# Heavy- and light-chain substitutions in an antibody Fv against a Dabb family protein from Stappia

## The target surface and the starting antibody

The antibody covers a mixed face of the target, built from helical residues beside a strand and a short loop. Acidic, basic and amide side chains line the helical part, while the loop and strand add greasy patches. The target is a Dabb family protein from Stappia, and the sequence shown may be one domain of it. The binder is an antibody Fv, a heavy and a light variable domain.

Target sequence: MYTHIVLLQLSGLDADFHSKTEALISELKEELPFVRSYAFVRNEARRSSGYDWAILSSFDTAADHERYQASRMHRRIQDFMERYIDGLIVCDAATAPAP

Starting antibody: VH: QVQLVQSGAEVKKPGSSVKVSCKASGGSIFWALIGWVRQAPGQGLEWVGSVILVYGETNYARKFQGRVTITADKSSNIAYMELTSLRFEDTAVYYCARLWVDFSGGGSTLSLTEEVVWGQGTTVTVSS VL: QSALTQPPSASGSPGQSVTISCTGTYNDVGGFKGLSWYQQHAGKVPKLMIFEVSKRPSGVPDRFSGSKSGNTASLTVSGLQAEDEADYYCSSLDAKTRVMVFGGGTKLTVL

Computed backbone of the complex, before any changes:
């Protein structure tokens, strides 16, 4: 399993942000069935350093992660998120499958 | 289609500064590496430095450390390269390029993908 | 320490194959997947011919191929044509400094 985590500093969120994010994730799952999981979540940690949101995703292989990174859906998500992003940190790692 | 249009040619005296602009259209510079490459007359390609705007990261070739500043503006979609304390050997064509960056393999590998786009070049001439 | 070494020139006749080498340190060629080749005609902007060692962008003829062995990457131009006369540069990321490095360039002459 390959895990892709993006920690996000976001600002200027409008009323439609969350519903549009959910719609994009729905489309991602339909267009890219090889993606094991993909979620946009609030970072509940006290020690977030302003990275109050995250994308949590997983793939069967590093190659599937590369397919996602090269996809039109990835670019659409980037284009949508760009105006809200003040900063991001990425963690990519090979991980054991969840039990 | 992404296009990069650079500012016009400049003639400068030794010891002065030049600031070259690179405006992107048809795509954002926010997610990309914007690199600067120069080529002196009859010489090869030489990397000057880069900015990755989304990360707030700049990297300069050691030769230019202390004389170059590379910036970018998300809202205008323009990148800039400023070179100070100009010398005769800084006479060159200066290119900007927009590259797709793949950090897979532990985040230390950059690859040039087929999405590379070059600006038309800006001739900077340093003469007395 | 990052340097990519290319021969300064290469030549071939129409229809022949020519191989241009690009030799680096272990970190530049042997251990990295981001090596690219650029073609530049006189007075023109560089054009990407090969990326990720051996991949061709859309629109690049398959007579251009890339490979690597150890610390040496190679660009092979088969079925040489007059229009292939140009300068060719390899490039890669310096793993220590995280800046791009270009080889010195190879002038390919079609005889």
């Amino acid at each position: 399993m390959y895990t892709h985590i993006v920690l996000l500093q976001l600002s200027g969120l409008d009323a439609d942000f969350h519903s549009k994010t959910e719609a994009l994730i729905s489309e991602l799952k339909e267009e890219l069935p090889f993606v094991r999981s993909y979620a946009f979540v609030r970072n509940e940690a006290r020690r977030s350093s302003g990275y109050d949101w995250a994308i949590l995703s997983s793939f069967d292989t590093a190659a599937d992660h590369e397919r996602y990174q090269a996809s039109r859906m990835h670019r659409r998500i980037q284009d949508f998120m760009e105006r809200y992003i003040d900063g991001l940190i990425v963690c990519d790692a090979a991980t054991a499958p969840a039990p | 289609q992404v296009q990069l249009v650079q500012s016009g040619a400049e003639v400068k005296k030794p010891g002065s500064s030049v600031k070259v602009s690179c405006k992107a259209s048809g795509g954002s510079i926010f997610w990309a590496l914007i690199g600067w490459v120069r080529q002196a007359p009859g010489q090869g390609l030489e990397w000057v430095g880069s900015v990755i705007l989304v990360y707030g990261e700049t990297n300069y070739a050691r030769k230019f450390q202390g004389r170059v500043t590379i910036t970018a503006d998300k809202s205008s979609n323009i990148a800039y390269m400023e070179l100070t304390s100009l010398r005769f050997e800084d006479t060159a064509v200066y290119y900007c390029a927009r590259l797709w960056v793949d950090f897979s393999g532990g985040g230390s590998t950059l690859s040039l993908t087929e999405e590379v786009v070059w600006g038309q070049g800006t001739t900077v001439t340093v003469s007395s | 320490q990052s340097a990519l070494t290319q021969p300064p020139s290469a030549s071939g006749s129409p229809g022949q194959s020519v191989t241009i080498s690009c030799t680096g340190t272990y970190n530049d060629v042997g251990g990295f997947k981001g090596l690219s080749w650029y073609q530049q005609h006189a007075g023109k902007v560089p054009k990407l011919m090969i990326f990720e060692v051996s991949k061709r962008p859309s629109g690049v003829p398959d007579r251009f191929s890339g490979s690597k062995s150890g610390n040496t990457a190679s660009l092979t131009v088969s079925g040489l044509q007059a229009e292939d006369e140009a300068d060719y540069y390899c490039s890669s990321l310096d793993a220590k400094t995280r800046v791009m490095v270009f080889g010195g360039g190879t002038k390919l002459t079609v005889l």

Every structure and every binding outcome described here was calculated, and none was measured. Residues are numbered sequentially along each chain as shown.

On the target, E66, Q69, A70, R75, Q78 and E82 are helical, I85 lies in a loop, and D86 and L88 sit in a strand. In the starting model the heavy chain did most of the work. S28, F30 and W31 in CDR-H1 met target E82, with F30 and W31 also reaching I85. V54 and Y55 in CDR-H2 lay against L88, and framework K74 hydrogen-bonded to the backbone of E82 and I85. This antibody was the first reference. Each design below is compared with the reference of its moment.

## Heavy S28G and heavy S104W

The first design combined S28G in CDR-H1 with S104W in CDR-H3. In the reference, S28 hydrogen-bonded to target E82, while S104 only grazed E66. The pair was predicted to be deleterious, and the reference stayed as it was. The variant's model did not settle into a trustworthy placement, so its new contacts cannot be read. One likely factor is that glycine has no side chain with which to replace the serine's hydrogen bond.

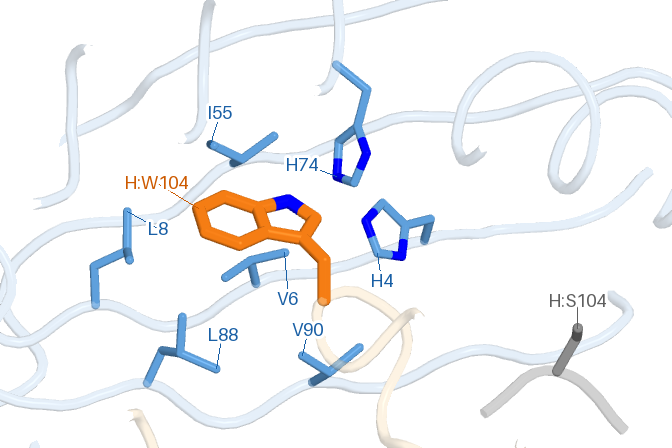
Heavy S104W, laid onto the earlier design's pose, with the old side chain in gray, the new one in orange and target residues H4, V6, L8, I55, H74, L88 and V90 in blue. Only one of the repeated predictions is pictured each time, with dashes for its possible hydrogen bonds; only those that persist from model to model count as bonds in the text.

## Heavy W31F and heavy W100G

Next came W31F in CDR-H1 and W100G in CDR-H3. W31 lay across target Q78, E82, I85 and L88 and hydrogen-bonded to E82; W100 made only slight contact with R75 and Q78. Predicted binding was greatly reduced, and neither substitution was kept. Again no reliable placement emerged. Phenylalanine keeps an aromatic ring but is smaller and lacks tryptophan's polar group, which may have mattered beside E82, though the design does not separate the two changes.

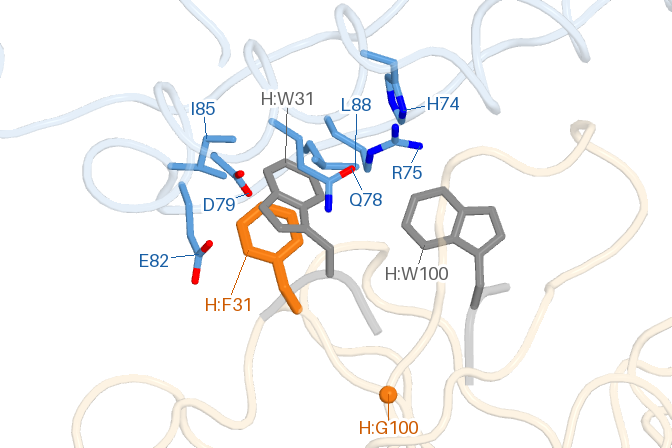
Heavy W31F and W100G, drawn with target residues H74, R75, Q78, D79, E82, I85 and L88.

## Heavy G56R and light G34A

This design paired G56R in CDR-H2 with G34A in CDR-L1 of the light chain. Neither glycine had a lasting contact with the target. The pair was predicted to be neutral, and the reference was retained. R56 did find partners: it hydrogen-bonded to target Q9 and to the backbone of D86, and lay against D86, where opposite charges should be compatible. Heavy V54 also gained a backbone-to-backbone hydrogen bond with L88. The light-chain A34 still touched nothing steadily. The contacts do not explain why these additions brought no predicted gain.

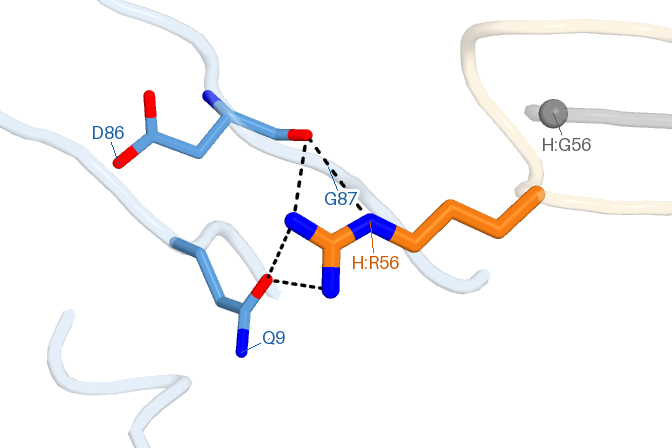
Heavy G56R near target residues Q9, D86 and G87.

## Heavy S28N and heavy F30I

Two CDR-H1 positions changed together, S28N and F30I. S28 hydrogen-bonded to target E82, and F30 rested against E82 and I85. The design was a far poorer predicted binder than the reference, which remained in place. The model gave no dependable view of the new contacts. Isoleucine is greasy but has no aromatic ring, so it may have covered E82 and I85 less well; the share owed to S28N is unknown.

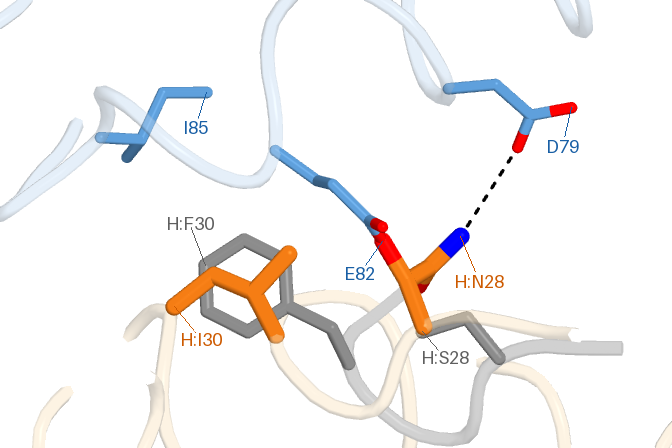
Heavy F30I and S28N, with target residues D79, E82 and I85.

## Heavy W100Y and heavy D102N

Both substitutions here fell in CDR-H3. W100 brushed target R75 and Q78, while D102 had no stable contact. Together, W100Y and D102N were predicted to be beneficial, and the design became the new reference. Y100 hydrogen-bonded to both R75 and Q78 and lay against R75, whereas N102 only skimmed Q69. Tyrosine joins an aromatic ring to a polar hydroxyl, a plausible match for this basic and polar patch, but the pair was not tested apart.

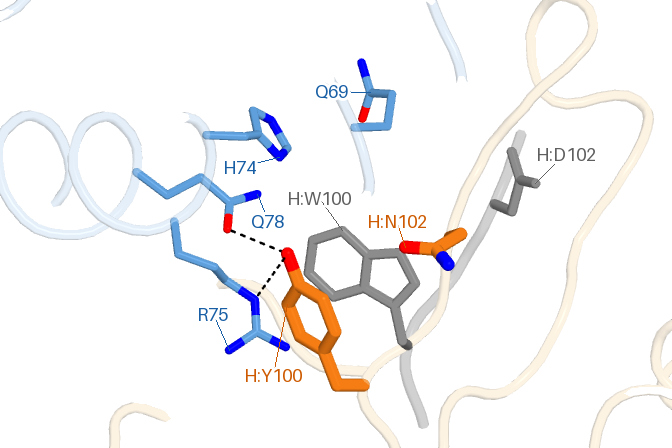
Heavy W100Y and D102N, with target residues Q69, H74, R75 and Q78.

## Heavy Y100G and heavy S104F

From the new reference, Y100G was combined with S104F, again in CDR-H3. Y100 held target R75 and Q78 as just described, and S104 now hydrogen-bonded to E66 as well as lying against it. The change was computed to be unfavorable, and the reference was unchanged. G100 lost its steady contacts, as expected of a residue without a side chain. F104 still lay against E66, but without the hydrogen bond.

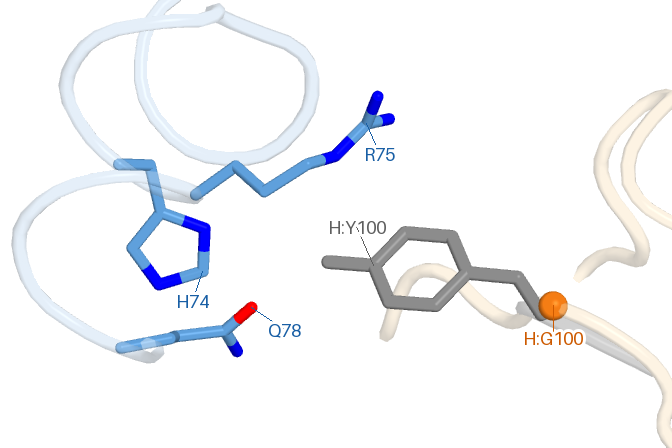
Heavy Y100G, with target residues H74, R75 and Q78.

## Heavy W31T and heavy S104K

This design placed threonine at heavy 31 and lysine at heavy 104. W31 touched target Q78, E82, I85 and L88, with hydrogen bonds to E82 and to the backbone of Q78; S104 contacted E66. The two substitutions were predicted to diminish binding severely, and they were dropped. No trustworthy placement was available for either new residue. Threonine is far smaller than tryptophan and probably could not cover the same surface. Lysine's charge might have been expected to suit E66, but this design cannot show whether it did.

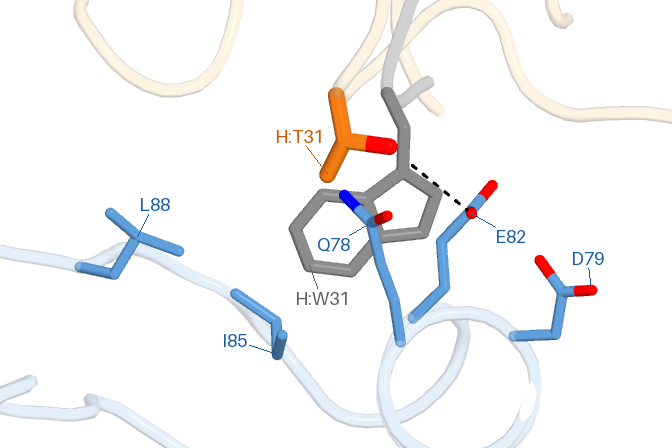
Heavy W31T beside target residues Q78, D79, E82, I85 and L88.

## Heavy F30Y and heavy Y100Q

F30Y in CDR-H1 was joined by Y100Q in CDR-H3. F30 lay against target E82 and I85, and Y100 engaged R75 and Q78. Predicted binding was reduced, so the reference stood. Y30 kept the contacts of the phenylalanine, while Q100 retained only a light touch on R75. Glutamine is polar but has no aromatic ring, and the weaker contact at position 100 is the likelier cause, although F30Y cannot be cleared.

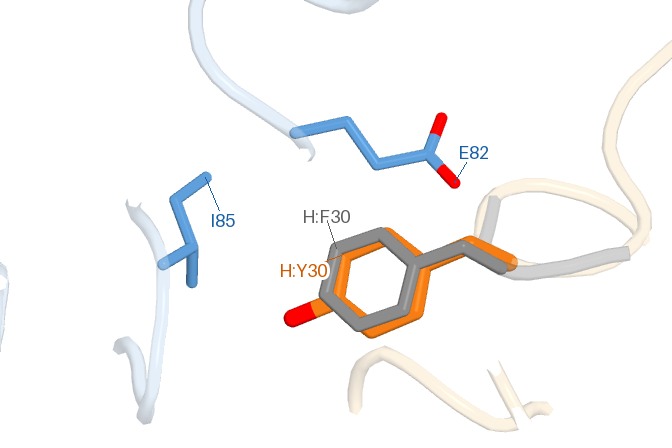
Heavy F30Y, with target residues E82 and I85.

## Heavy G105N and light K33R

One residue changed in each chain: G105N in CDR-H3 and K33R in CDR-L1. Heavy G105 grazed target Y2, and light K33 formed a salt bridge with E66. Predicted binding was essentially unchanged, and the reference was not replaced. N105 touched Y2 and E66 lightly. R33 kept its positive charge but lost the salt bridge, making only slight contact with E66. The contacts do not reveal why that loss carried no predicted cost.

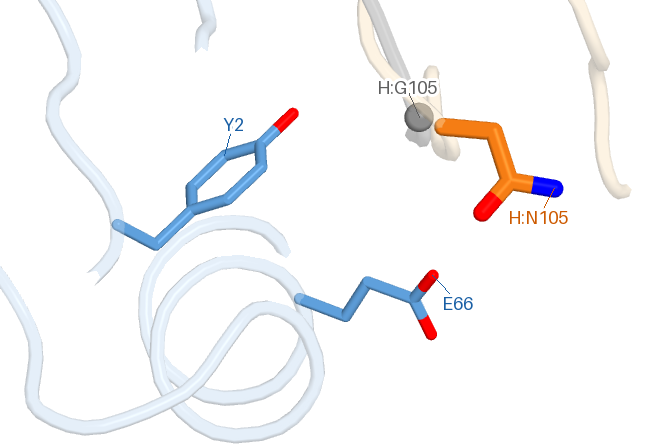
Heavy G105N near target residues Y2 and E66.

## Heavy W31R and heavy Y55L

W31R in CDR-H1 accompanied Y55L in CDR-H2. W31 had its broad contacts with target Q78, E82, I85 and L88, and Y55 lay against L88. This was computed to be strongly unfavorable, leaving the reference in place. The new contacts could not be resolved. Arginine offers charge near E82, but it would place that charge close to the greasy I85 and L88, a probable mismatch. The effect of Y55L remains hidden behind the change at position 31.

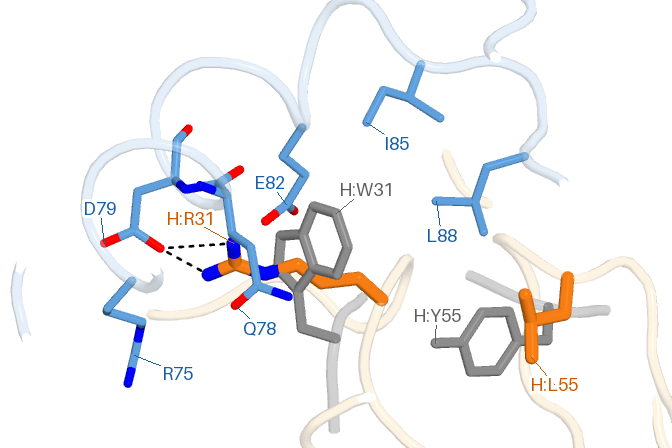
Heavy W31R and Y55L, with target residues R75, Q78, D79, E82, I85 and L88.

## Heavy N102L and heavy F103W

Two neighbors in CDR-H3 changed, N102L and F103W. N102 skimmed target Q69, and F103 lightly touched H65 and Q69. The pair was predicted to boost binding, and both substitutions entered the new reference. L102 lay against A70, a sensible pairing of two nonpolar side chains. The backbone of residue 103 hydrogen-bonded to Q69, and that of G105 to E66. The separate contributions of L102 and W103 were not resolved.

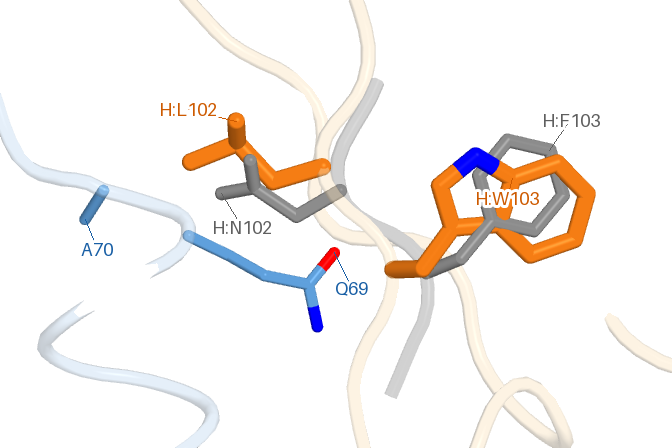
Heavy N102L and F103W, with target residues Q69 and A70.

## Heavy F30V and heavy L102I

This design combined F30V in CDR-H1 with L102I in CDR-H3. F30 covered target E82 and I85, and L102 met A70. It proved a poorer predicted binder, and the reference was kept. V30 reached E82 but no longer I85, consistent with its smaller size, although heavy V54 now touched I85. I102 contacted both Q69 and A70. Elsewhere, W31 lost its hydrogen bond to E82, K74 its contact with the E82 side chain, and the G105 backbone its hydrogen bond to E66.

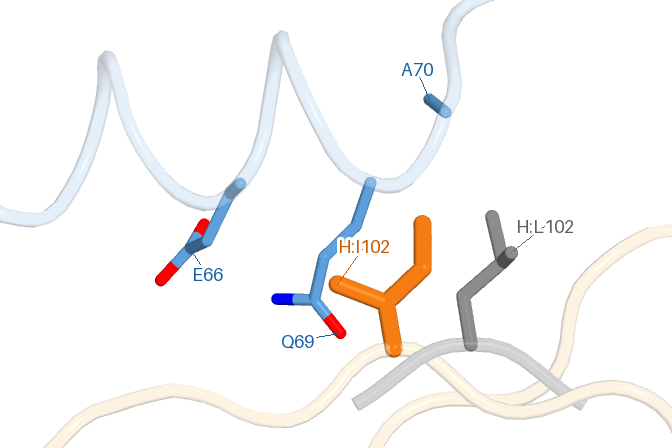
Heavy L102I, with target residues E66, Q69 and A70.

## Heavy G56R, heavy Y100R and heavy W103F

Three heavy-chain substitutions came together: G56R in CDR-H2, with Y100R and W103F in CDR-H3. G56 touched nothing steadily, Y100 engaged target R75 and Q78, and residue 103 hydrogen-bonded to Q69 through its backbone. The combination was predicted to be highly deleterious and was not adopted. R56 hydrogen-bonded to the backbone of D86, F103 preserved the backbone bond to Q69, and L102 gained contact with Q69. R100 hydrogen-bonded to the backbone of Q69 but sat near R75, where two positive charges should repel. That makes Y100R the leading suspect, without proving it.

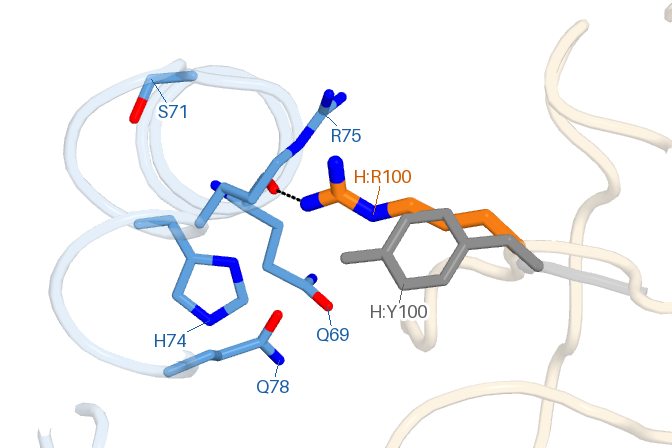
Heavy Y100R, with target residues Q69, S71, H74, R75 and Q78.

## Heavy W103F and heavy S104T

W103F returned, now with S104T beside it in CDR-H3. Residue 103 made its backbone hydrogen bond to target Q69, and S104 lay against E66. The design was predicted to be neutral, and the reference did not change. F103 only grazed H65 and Q69, while T104 held the serine's contact with E66. The backbone bonds of residue 103 to Q69 and of G105 to E66 both disappeared, and the contacts do not explain why their loss left the prediction level. Serine and threonine, both small and hydroxyl-bearing, would be expected to behave alike.

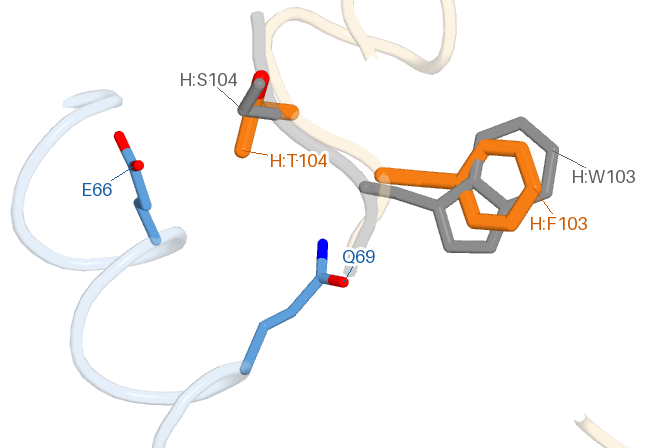
Heavy W103F and S104T, with target residues E66 and Q69.

## Heavy W31S and heavy Y55I

Serine was placed at heavy 31 and isoleucine at heavy 55. W31 contacted target Q78, I85 and L88, with hydrogen bonds to E82 and the Q78 backbone; Y55 lay against L88. Predicted binding fell sharply, and the reference survived intact. Neither new residue had a reliable placement. Serine is polar but much too small to span the tryptophan's surface, a likely contributor, while Y55I again could not be judged alone.

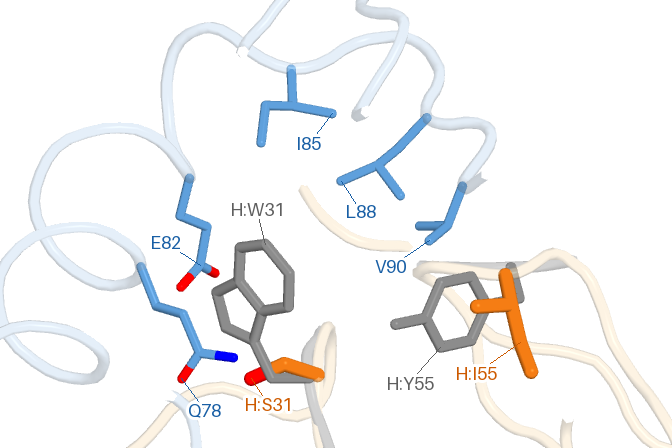
Heavy W31S and Y55I, laid onto the earlier design's pose, with target residues Q78, E82, I85, L88 and V90.

## Heavy W103N and heavy G106W

This CDR-H3 design joined W103N to G106W. Residue 103 bonded to target Q69 through its backbone, and G106 lightly touched Y2 and D92. The pair was predicted to be severely deleterious, and the reference was retained. W106 contacted many target residues, among them V6, I55, I77, I85 and L88, yet the whole binder shifted. W31 lost its hydrogen bond to the Q78 backbone, and Y100 lost its contact with R75 and its hydrogen bond to Q78. Tryptophan's bulk in place of glycine may have forced the shift; N103 merely grazed Q69.

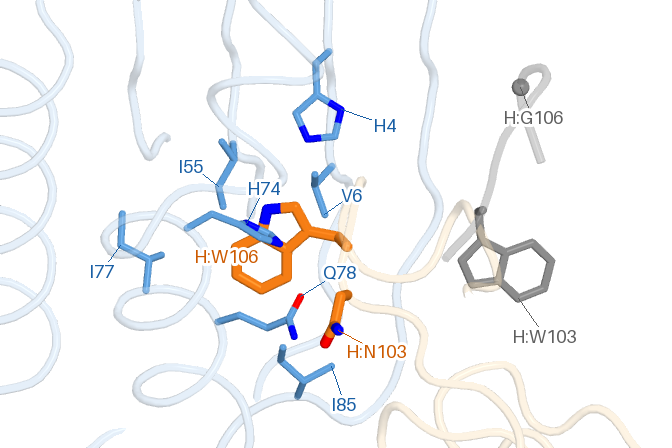
Heavy G106W and W103N, with the old binder laid onto the new pose and target residues H4, V6, I55, H74, I77, Q78 and I85.

## Heavy I34V, heavy G56R and heavy S104T

I34V in CDR-H1, G56R in CDR-H2 and S104T in CDR-H3 were introduced together. I34 and G56 had no stable target contact, and S104 lay against target E66. The trio was a better predicted binder than the reference and replaced it. R56 hydrogen-bonded to the backbone of D86, T104 kept the contact with E66, and L102 now met Q69 as well as A70. V34 still touched nothing. Arginine's positive charge near acidic D86 offers a plausible reason, but G56R and S104T had each appeared in a neutral pair, so the gain cannot be assigned to one substitution.

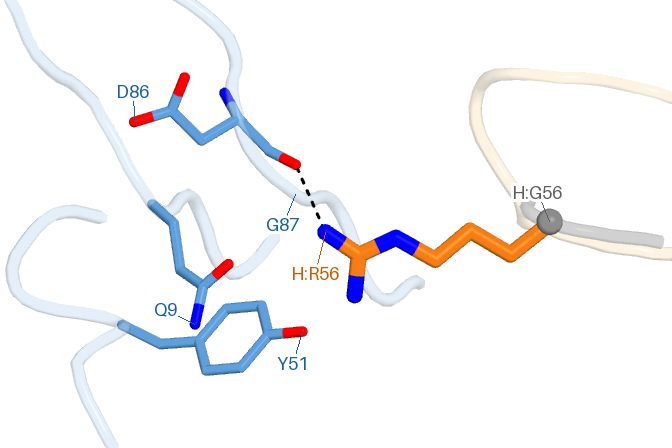
Heavy G56R, with target residues Q9, Y51, D86 and G87.

## The final antibody

The last reference was the best design overall, with a large predicted improvement over the starting antibody. It carried heavy I34V, G56R, W100Y, D102L, F103W and S104T, and its light chain was unaltered.

Final antibody: VH: QVQLVQSGAEVKKPGSSVKVSCKASGGSIFWALVGWVRQAPGQGLEWVGSVILVYRETNYARKFQGRVTITADKSSNIAYMELTSLRFEDTAVYYCARLYVLWTGGGSTLSLTEEVVWGQGTTVTVSS VL: QSALTQPPSASGSPGQSVTISCTGTYNDVGGFKGLSWYQQHAGKVPKLMIFEVSKRPSGVPDRFSGSKSGNTASLTVSGLQAEDEADYYCSSLDAKTRVMVFGGGTKLTVL

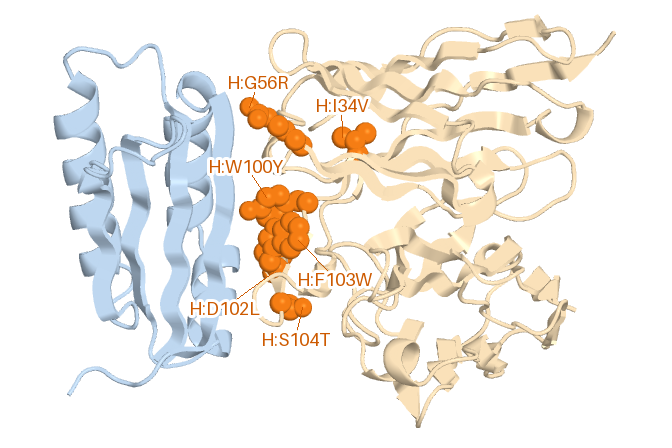
The whole final complex, with the target in pale blue, the binder in pale orange and the side chains that differ from the start as orange spheres.

## What this target wants from a binder

The predictions favor a heavy-chain interface anchored by W31 against target Q78, I85 and L88. Phenylalanine, threonine, arginine and serine there all accompanied large predicted losses, although always with a second substitution. A broad aromatic side chain with a polar group appears to suit the site. Phenylalanine is favored at position 30, by E82 and I85; isoleucine, valine and tyrosine appeared only in poorer predicted designs, none tested alone. Serine is the safer choice at 28.

At position 100, tyrosine is favored beside R75 and Q78. Glycine and glutamine gave up contact, and arginine brought like charges together. Position 102 appears to suit a nonpolar leucine near A70, with isoleucine unresolved. At 103, tryptophan and phenylalanine both seem workable. At 104, a small hydroxyl-bearing residue is favored by E66; tryptophan, phenylalanine and lysine came only in poorer predicted designs, with partners that may share the blame.

Arginine at 56 can reach the D86 backbone, but its predicted benefit depended on the company it kept. Glycine at 106 is best left alone, since tryptophan there coincided with a shifted pose. Y55 lies against L88, but its replacements were never separated from changes at W31. The broader lesson is that more contacts did not guarantee better predicted binding: the predictions favor side chains that add contact while leaving the W31 and Y100 anchors undisturbed.